Biochemist: The target is a DUF1877 domain-containing protein from Siphonobacter: MSLGLWFLRVSEHRLRQYQINEKLGEENLLKSDLDEPNEHLPEESRTDVDKAWEGIIYLLTGKPLSEAFSNPLTVHICGKHSLDVPLEYAMVSPRFLTAADVKESLGILNLLTDDVLRSRFNAEEMNALDIYPGYWEEIEADYVLNAFQHLKEFYAKAAEQNQAVIMYLS

The starting minibinder is: ESLREIFLRYIKKAAEEIKKAEEEFKKKDSDEDDDDLLEMVQYHILFKAVFKFFNENGLDDDNVSAFLKFLQ

Computed backbone of the complex, before any changes:
Amino acid sequence: MSLGLWFLRVSEHRLRQYQINEKLGEENLLKSDLDEPNEHLPEESRTDVDKAWEGIIYLLTGKPLSEAFSNPLTVHICGKHSLDVPLEYAMVSPRFLTAADVKESLGILNLLTDDVLRSRFNAEEMNALDIYPGYWEEIEADYVLNAFQHLKEFYAKAAEQNQAVIMYLS
Amino acid sequence: ESLREIFLRYIKKAAEEIKKAEEEFKKKDSDEDDDDLLEMVQYHILFKAVFKFFNENGLDDDNVSAFLKFLQ
Repeated sequence: MSLGLWFLRVSEHRLRQYQINEKLGEENLLKSDLDEPNEHLPEESRTDVDKAWEGIIYLLTGKPLSEAFSNPLTVHICGKHSLDVPLEYAMVSPRFLTAADVKESLGILNLLTDDVLRSRFNAEEMNALDIYPGYWEEIEADYVLNAFQHLKEFYAKAAEQNQAVIMYLS
Repeated sequence: ESLREIFLRYIKKAAEEIKKAEEEFKKKDSDEDDDDLLEMVQYHILFKAVFKFFNENGLDDDNVSAFLKFLQ
């Protein structure tokens, strides 16, 4: 099993419920929603970008996550805010973008054209910088760019429905 | 050299990288209210070190996340 970055689009109301439920010391509502699909978190409300997530960060910033955290573009993938709702199968707290953040992030990410990002792909450099999962080859540019397009489409669906996005490593 | 000794080299490298990242975050935290990625960065540094150790020593790297969870 690989390390993936997972994304969940939810209403602003549901996001607030996750935060309120945790403050009250109640059962972890987010965990319950993730354990079984329901009307609040149906199957189509979640996705991942598999092992492409650090590759996407590299195309945006030219750096691995360990160095990219200071680049203002990184938060559009990793989330602007920490969600203090622990998940037992995630070693770190989930992060999130509000509904307004999602719209802003999508607009910023769309300023970077496919041609520009494709020109930044460099398998030798990505291996030298230890971009997860390693063993990059030039043919894998499509893998990363397709994953990025998929993520932007997911953000577009969230923006259309005025939803927030929660993300976590798993 | 033992597998344990090899593992500790990867962990020592990760600890050094984490310390460097923590120092960089301290410089930013004085100027920023809500943009702290430190937890994610720390985990990813550790994950990549263990992933690399498993991969380079013929271990099943599908279990790295479970292994890290066990260590907590």

Structural biologist: Every structure and change in binding discussed here is a prediction, not a measurement.

Biochemist: What happens with Asp35 to Asn, Leu37 to Ala and Tyr43 to Ala in the binder?

Structural biologist: Asp35 grazes the target's Lys80 and Arg95, Leu37 lies against Phe69 and Arg95, and Tyr43 covers Leu3, Met91 and Val92. The variant ranks far lower. The binder shifts, and the alanines no longer reach Arg95 and Leu3. Lost hydrophobic packing is a likely cause, though no replacement is isolated.

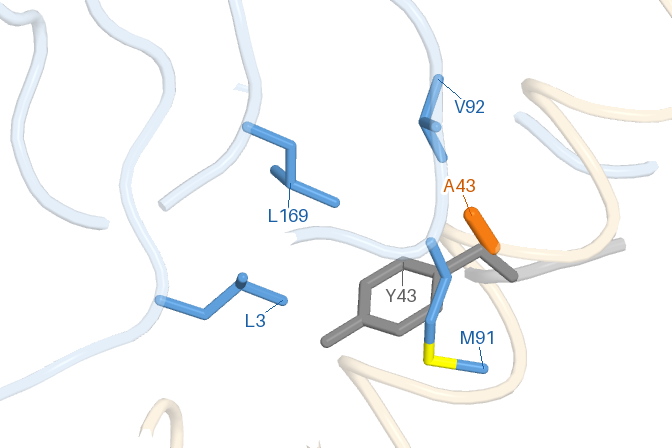
Tyr43 to Ala near Leu3, Met91 and Val92, with the old side chain gray, the new one orange and target residues blue. Each close-up shows one of several predicted models, with close polar atoms joined by dashes; a bond that most other predictions lack is treated as absent in the text.

Biochemist: And Lys69 to Ala?

Structural biologist: This lysine hydrogen-bonds to the target's Glu88 backbone and rests on Met91. The ranking holds about level. Alanine only brushes Met91, so those contacts seem dispensable.

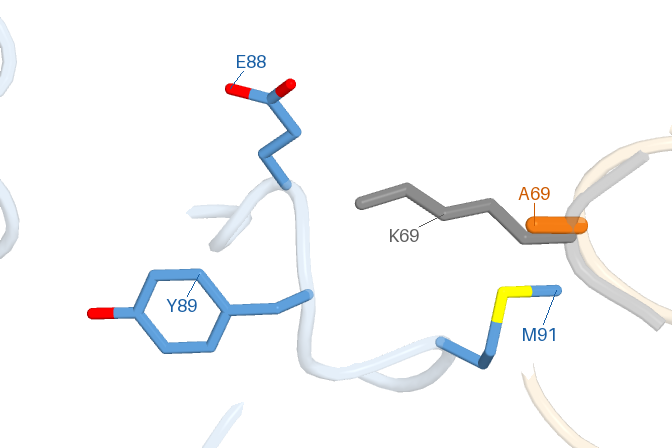
Lys69 to Ala beside target Glu88 and Met91.

Biochemist: What about Ile45 to Phe?

Structural biologist: Ile45, in the binder's second helix, sits against target Ser66. Phenylalanine ranks far lower, and no reliable binding arrangement emerges. The ring may be too bulky for this spot.

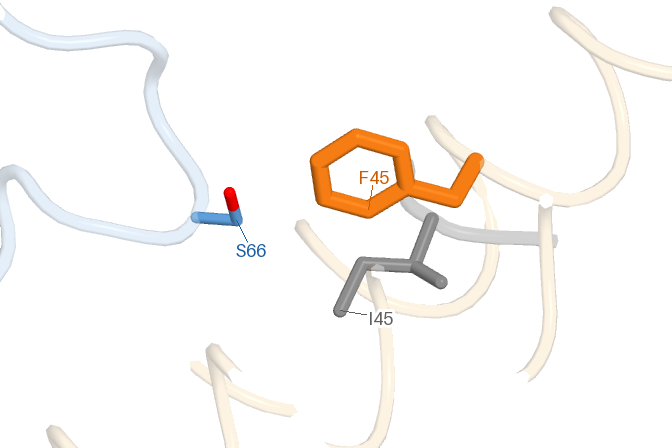
Ile45 to Phe beside target Ser66.

Biochemist: Suppose Lys69 goes to Glu?

Structural biologist: Again the starting contacts are with target Glu88 and Met91, and the rank hardly moves. Glutamate keeps only Met91. Charge apparently matters little here.

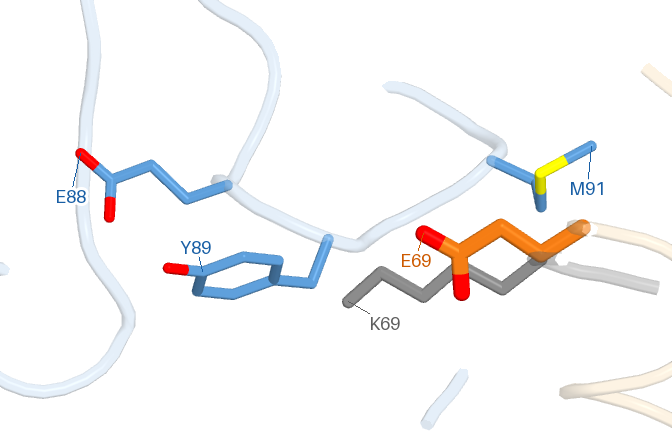
Lys69 to Glu beside target Glu88 and Met91.

Biochemist: How does Lys52 to Asn fare?

Structural biologist: Lys52 just reaches the target's Asp130. This variant ranks about the same. Asparagine hydrogen-bonds to Asp130, but two hydrogen bonds elsewhere disappear, perhaps offsetting it.

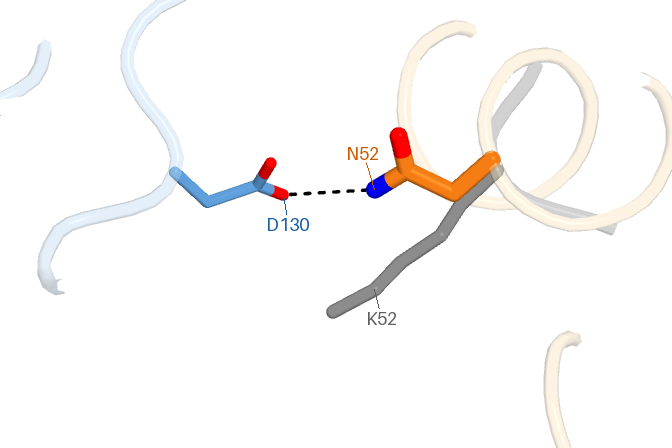
Lys52 to Asn beside target Asp130.

Biochemist: Take Ala21 to Ser, Leu37 to Glu and Gln72 to Arg together.

Structural biologist: On the target, Ala21 skims Phe69, Leu37 contacts Phe69 and Arg95, and Gln72 meets Met91. The combination ranks lower. Those partners remain, but binder Met40 loses target Leu65. A carboxylate may suit the Phe69 surface poorly, although any of the three could be responsible.

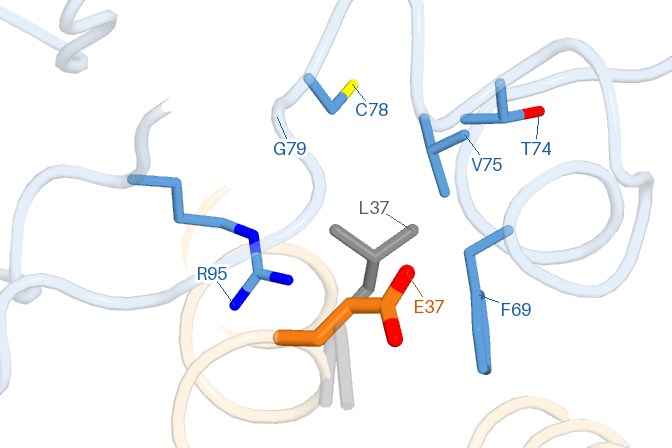
Leu37 to Glu near target Phe69 and Arg95.

Biochemist: What does Val64 to Gln do?

Structural biologist: Val64, in the third helix, has no lasting contact with the target. Glutamine ranks higher, and this variant becomes the parent sequence. It only grazes target Met1, but binder Phe47 now packs against Met1 and Ser2, and binder Val50 against Met1. The benefit may be indirect, through better seating of the target's N-terminus.

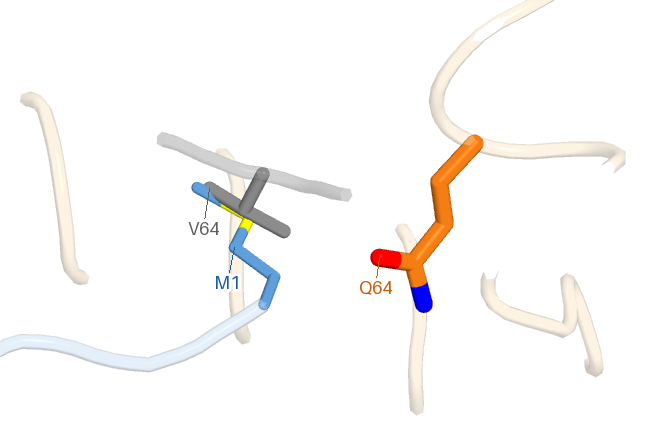
Val64 to Gln near target Met1, with the old binder overlaid on the new pose.

Biochemist: And Leu37 to Ile?

Structural biologist: The leucine now touches target Phe69, Cys78 and Arg95. There is no real change in rank. Isoleucine drops Cys78 but keeps the others, which seems sufficient.

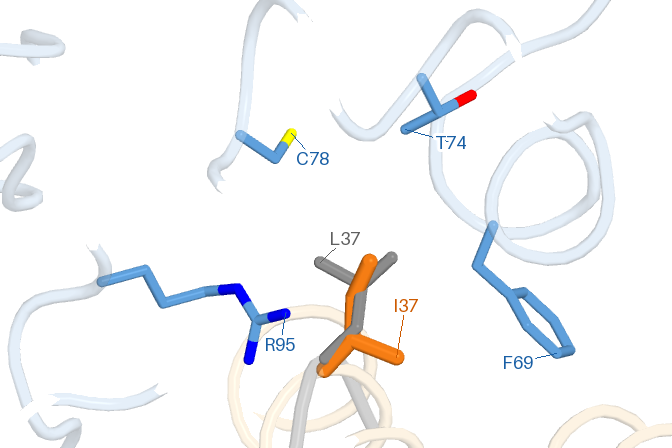
Leu37 to Ile near target Phe69, Cys78 and Arg95.

Biochemist: How about Asp36 to Ser with His44 to Phe?

Structural biologist: Asp36 hydrogen-bonds to target Ser82. His44 nestles among Trp53, Glu54, Leu65 and Tyr132, hydrogen-bonding to Glu54. The pair ranks higher, and both enter the parent sequence. Ser36 bonds to Ser82 and Arg95, while Phe44 gives up the hydrogen bond and adds Leu3. Binder Lys52 also gains a salt bridge to Asp130. The extra polar links or a nonpolar side chain in largely hydrophobic surroundings could each explain it.

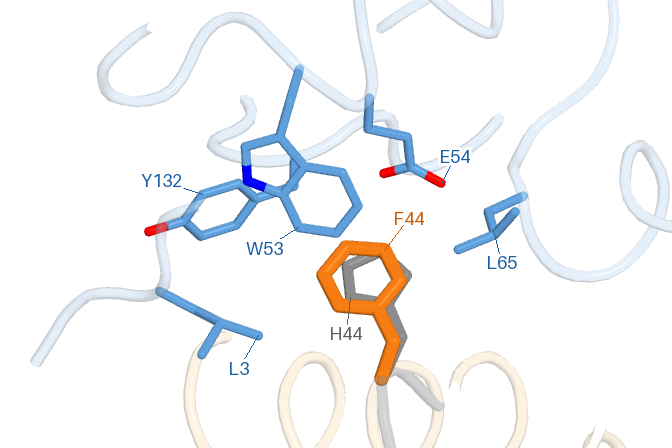
His44 to Phe among target Leu3, Trp53, Glu54, Leu65 and Tyr132.

Biochemist: What comes of Leu37 to Trp, Phe51 to Val and Asp61 to Lys?

Structural biologist: Leu37 rests on the target's Phe69 and Arg95, Phe51 on Tyr132 and Pro133, and Asp61 lightly on Met1. This set ranks far lower. Tryptophan adds Thr74, Val75 and Cys78, but Val51 reaches only Met1, and Lys61 makes no stable contact. Losing the ring against Tyr132 and Pro133 may be costly, or tryptophan may crowd its site.

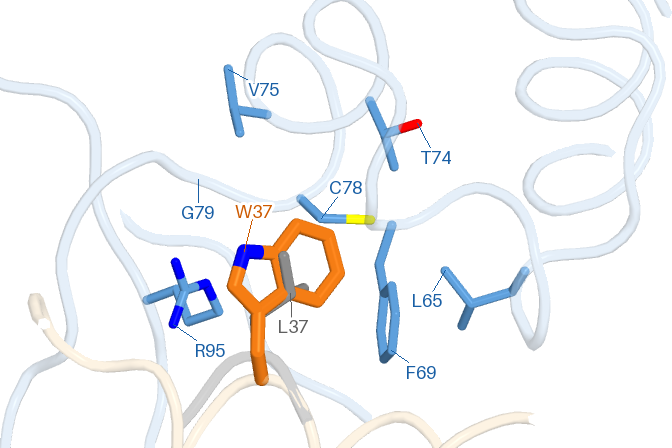
Leu37 to Trp near target Phe69, Thr74, Val75, Cys78 and Arg95.

Biochemist: And Ala21 to Val, Phe44 to Ala and Phe70 to Met?

Structural biologist: Ala21 contacts target Phe69, Phe44 touches Leu3, Trp53, Glu54, Leu65 and Tyr132, and Phe70 has no consistent partner. The result ranks higher, so the parent sequence takes all three. Val21 spans Ser66 and Phe69, Ala44 retains only Trp53, and Met70 stays off the target. Binder Glu17 and Gln64 gain hydrogen bonds to Ser66 and the Met1 backbone. The helices may settle more snugly, and a ring at 44 appears unnecessary, but the credit cannot be divided.

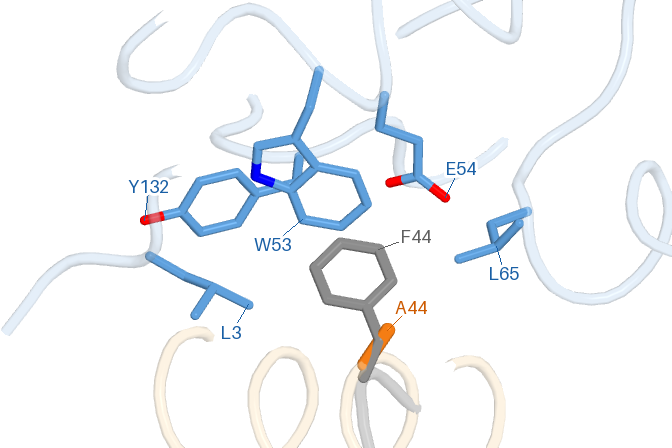
Phe44 to Ala near target Trp53, Glu54, Leu65 and Tyr132.

Biochemist: Consider Phe25 to Asn, Phe47 to Tyr and Phe51 to Arg.

Structural biologist: Phe25 leans on target Phe69, Phe47 on Met1, Ser2, Leu3 and Tyr132, and Phe51 on Tyr132 and Pro133. The variant ranks lower. Tyr47 and Arg51 hydrogen-bond to the target's N-terminal backbone, but Arg51 leaves Tyr132 and Pro133, and Asn25 scarcely meets Phe69. The new bonds probably fail to repay the lost aromatic packing.

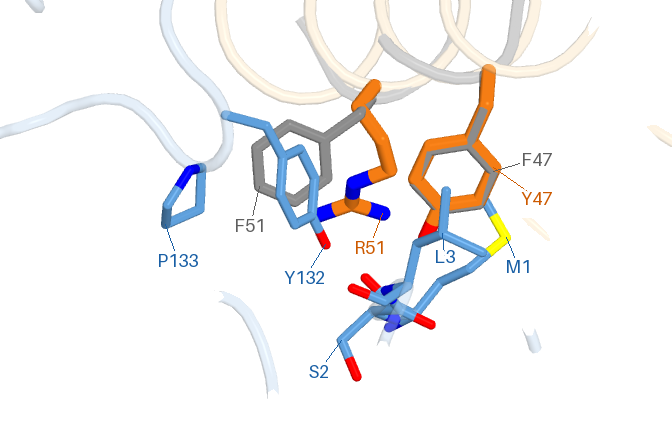
Phe47 to Tyr and Phe51 to Arg near target Met1, Ser2, Leu3, Tyr132 and Pro133.

Biochemist: What of Leu37 to Met with Asn55 to His?

Structural biologist: Leu37 contacts the target's Phe69 and Arg95, and Asn55 its Tyr135. The rank is essentially unchanged. Both new side chains keep those partners, suggesting some latitude at each position.

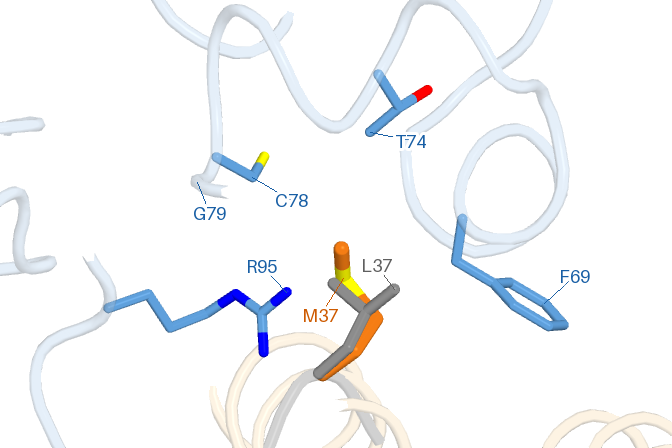
Leu37 to Met near target Phe69 and Arg95.

Biochemist: And Val41 to Thr?

Structural biologist: Val41 sits against target Leu65 and Phe69. Threonine ranks about level with it and keeps both contacts, presumably because it has nearly the same branched shape.

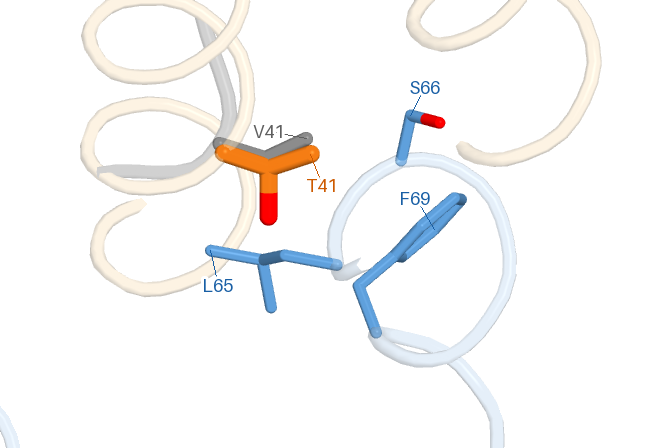
Val41 to Thr beside target Leu65 and Phe69.

Biochemist: How do Phe25 to Trp, Phe47 to Met and Val50 to Leu fare?

Structural biologist: Phe25 touches target Phe69, Phe47 bridges the first three residues and Tyr132, and Val50 meets Met1. Together they rank lower. Trp25 keeps Phe69, but Met47 holds only Leu3 and Leu50 loses Met1. Reduced packing around the target's N-terminus is a plausible cause.

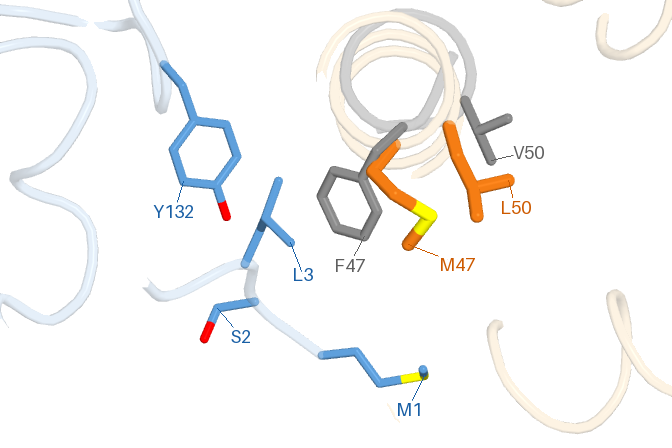
Phe47 to Met and Val50 to Leu near target Met1, Ser2, Leu3 and Tyr132.

Biochemist: What about Leu37 to Ile, Ala44 to Pro and Phe47 to Leu?

Structural biologist: Leu37 lies on target Phe69 and Arg95, Ala44 on Trp53, and Phe47 on Met1, Ser2, Leu3 and Tyr132. This variant ranks far lower. Ile37 trades Phe69 for Cys78, Pro44 adds Leu3 and Leu169, and Leu47 keeps just Leu3. Since isoleucine alone is neutral in an earlier parent sequence, suspicion falls on proline, which tends to disrupt helices, and on the missing ring at 47.

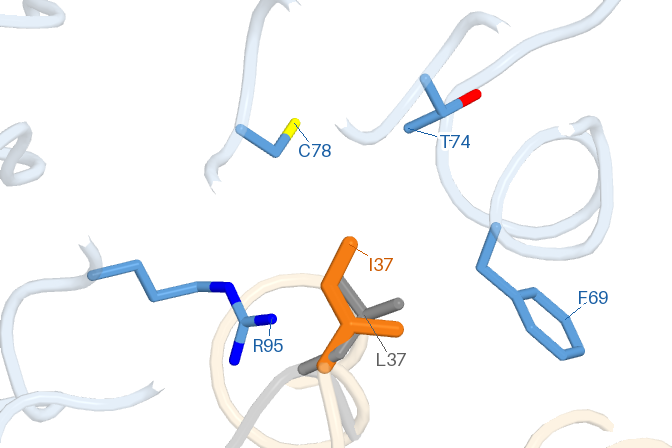
Leu37 to Ile near target Phe69, Cys78 and Arg95.

Biochemist: And Met40 to Phe?

Structural biologist: Met40 packs against target Cys78, Arg95 and Leu169. The ranking stays much the same. Phenylalanine also reaches Leu5 and Leu65, so there seems to be room, but the contacts do not explain why nothing is gained.

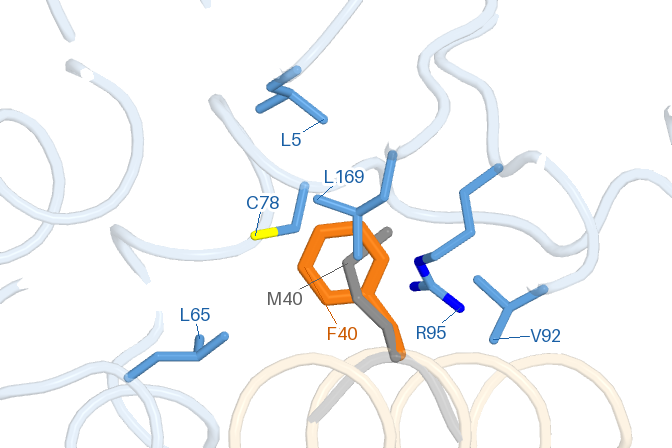
Met40 to Phe among target Leu5, Leu65, Cys78, Arg95 and Leu169.

Biochemist: Which design is best overall?

Structural biologist: The one carrying Val21, Ser36, Ala44, Gln64 and Met70. It ranks far higher than the start, with a confidently predicted interface: ESLREIFLRYIKKAAEEIKKVEEEFKKKDSDEDDDSLLEMVQYAILFKAVFKFFNENGLDDDNQSAFLKMLQ

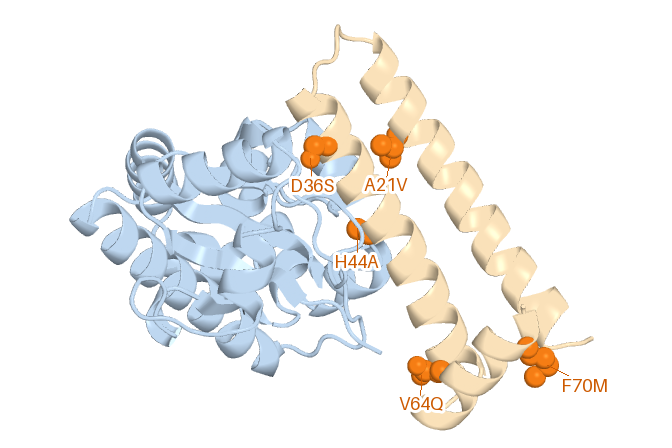
The final complex, with the target pale blue, the binder pale orange and side chains that differ from the start as orange spheres.

Biochemist: So what does this target want from a binder?

Structural biologist: The predictions favor a largely hydrophobic face on the second helix. That means a medium-sized nonpolar residue at 37 against target Phe69 and Arg95, methionine or phenylalanine at 40 by Cys78 and Leu169, valine or threonine at 41, and isoleucine at 45. Alanine suffices at 44, against Trp53. Tyr43, Phe47 and Phe51 provide rings for the target's Met91, N-terminus and Tyr132 region, though their value is inferred from combined replacements. Binder Val21 and Phe25 cover target Phe69.

Around that face, the favored design places Gln64 by target Met1, Ser36 by Ser82 and Arg95, and Lys48 in a salt bridge with Glu54. Binder positions 52 and 69 look tolerant. The predictions argue against a bulky ring at 45 and, less certainly, against proline at 44, very small, very large or acidic residues at 37, and giving up aromatic packing for extra hydrogen bonds.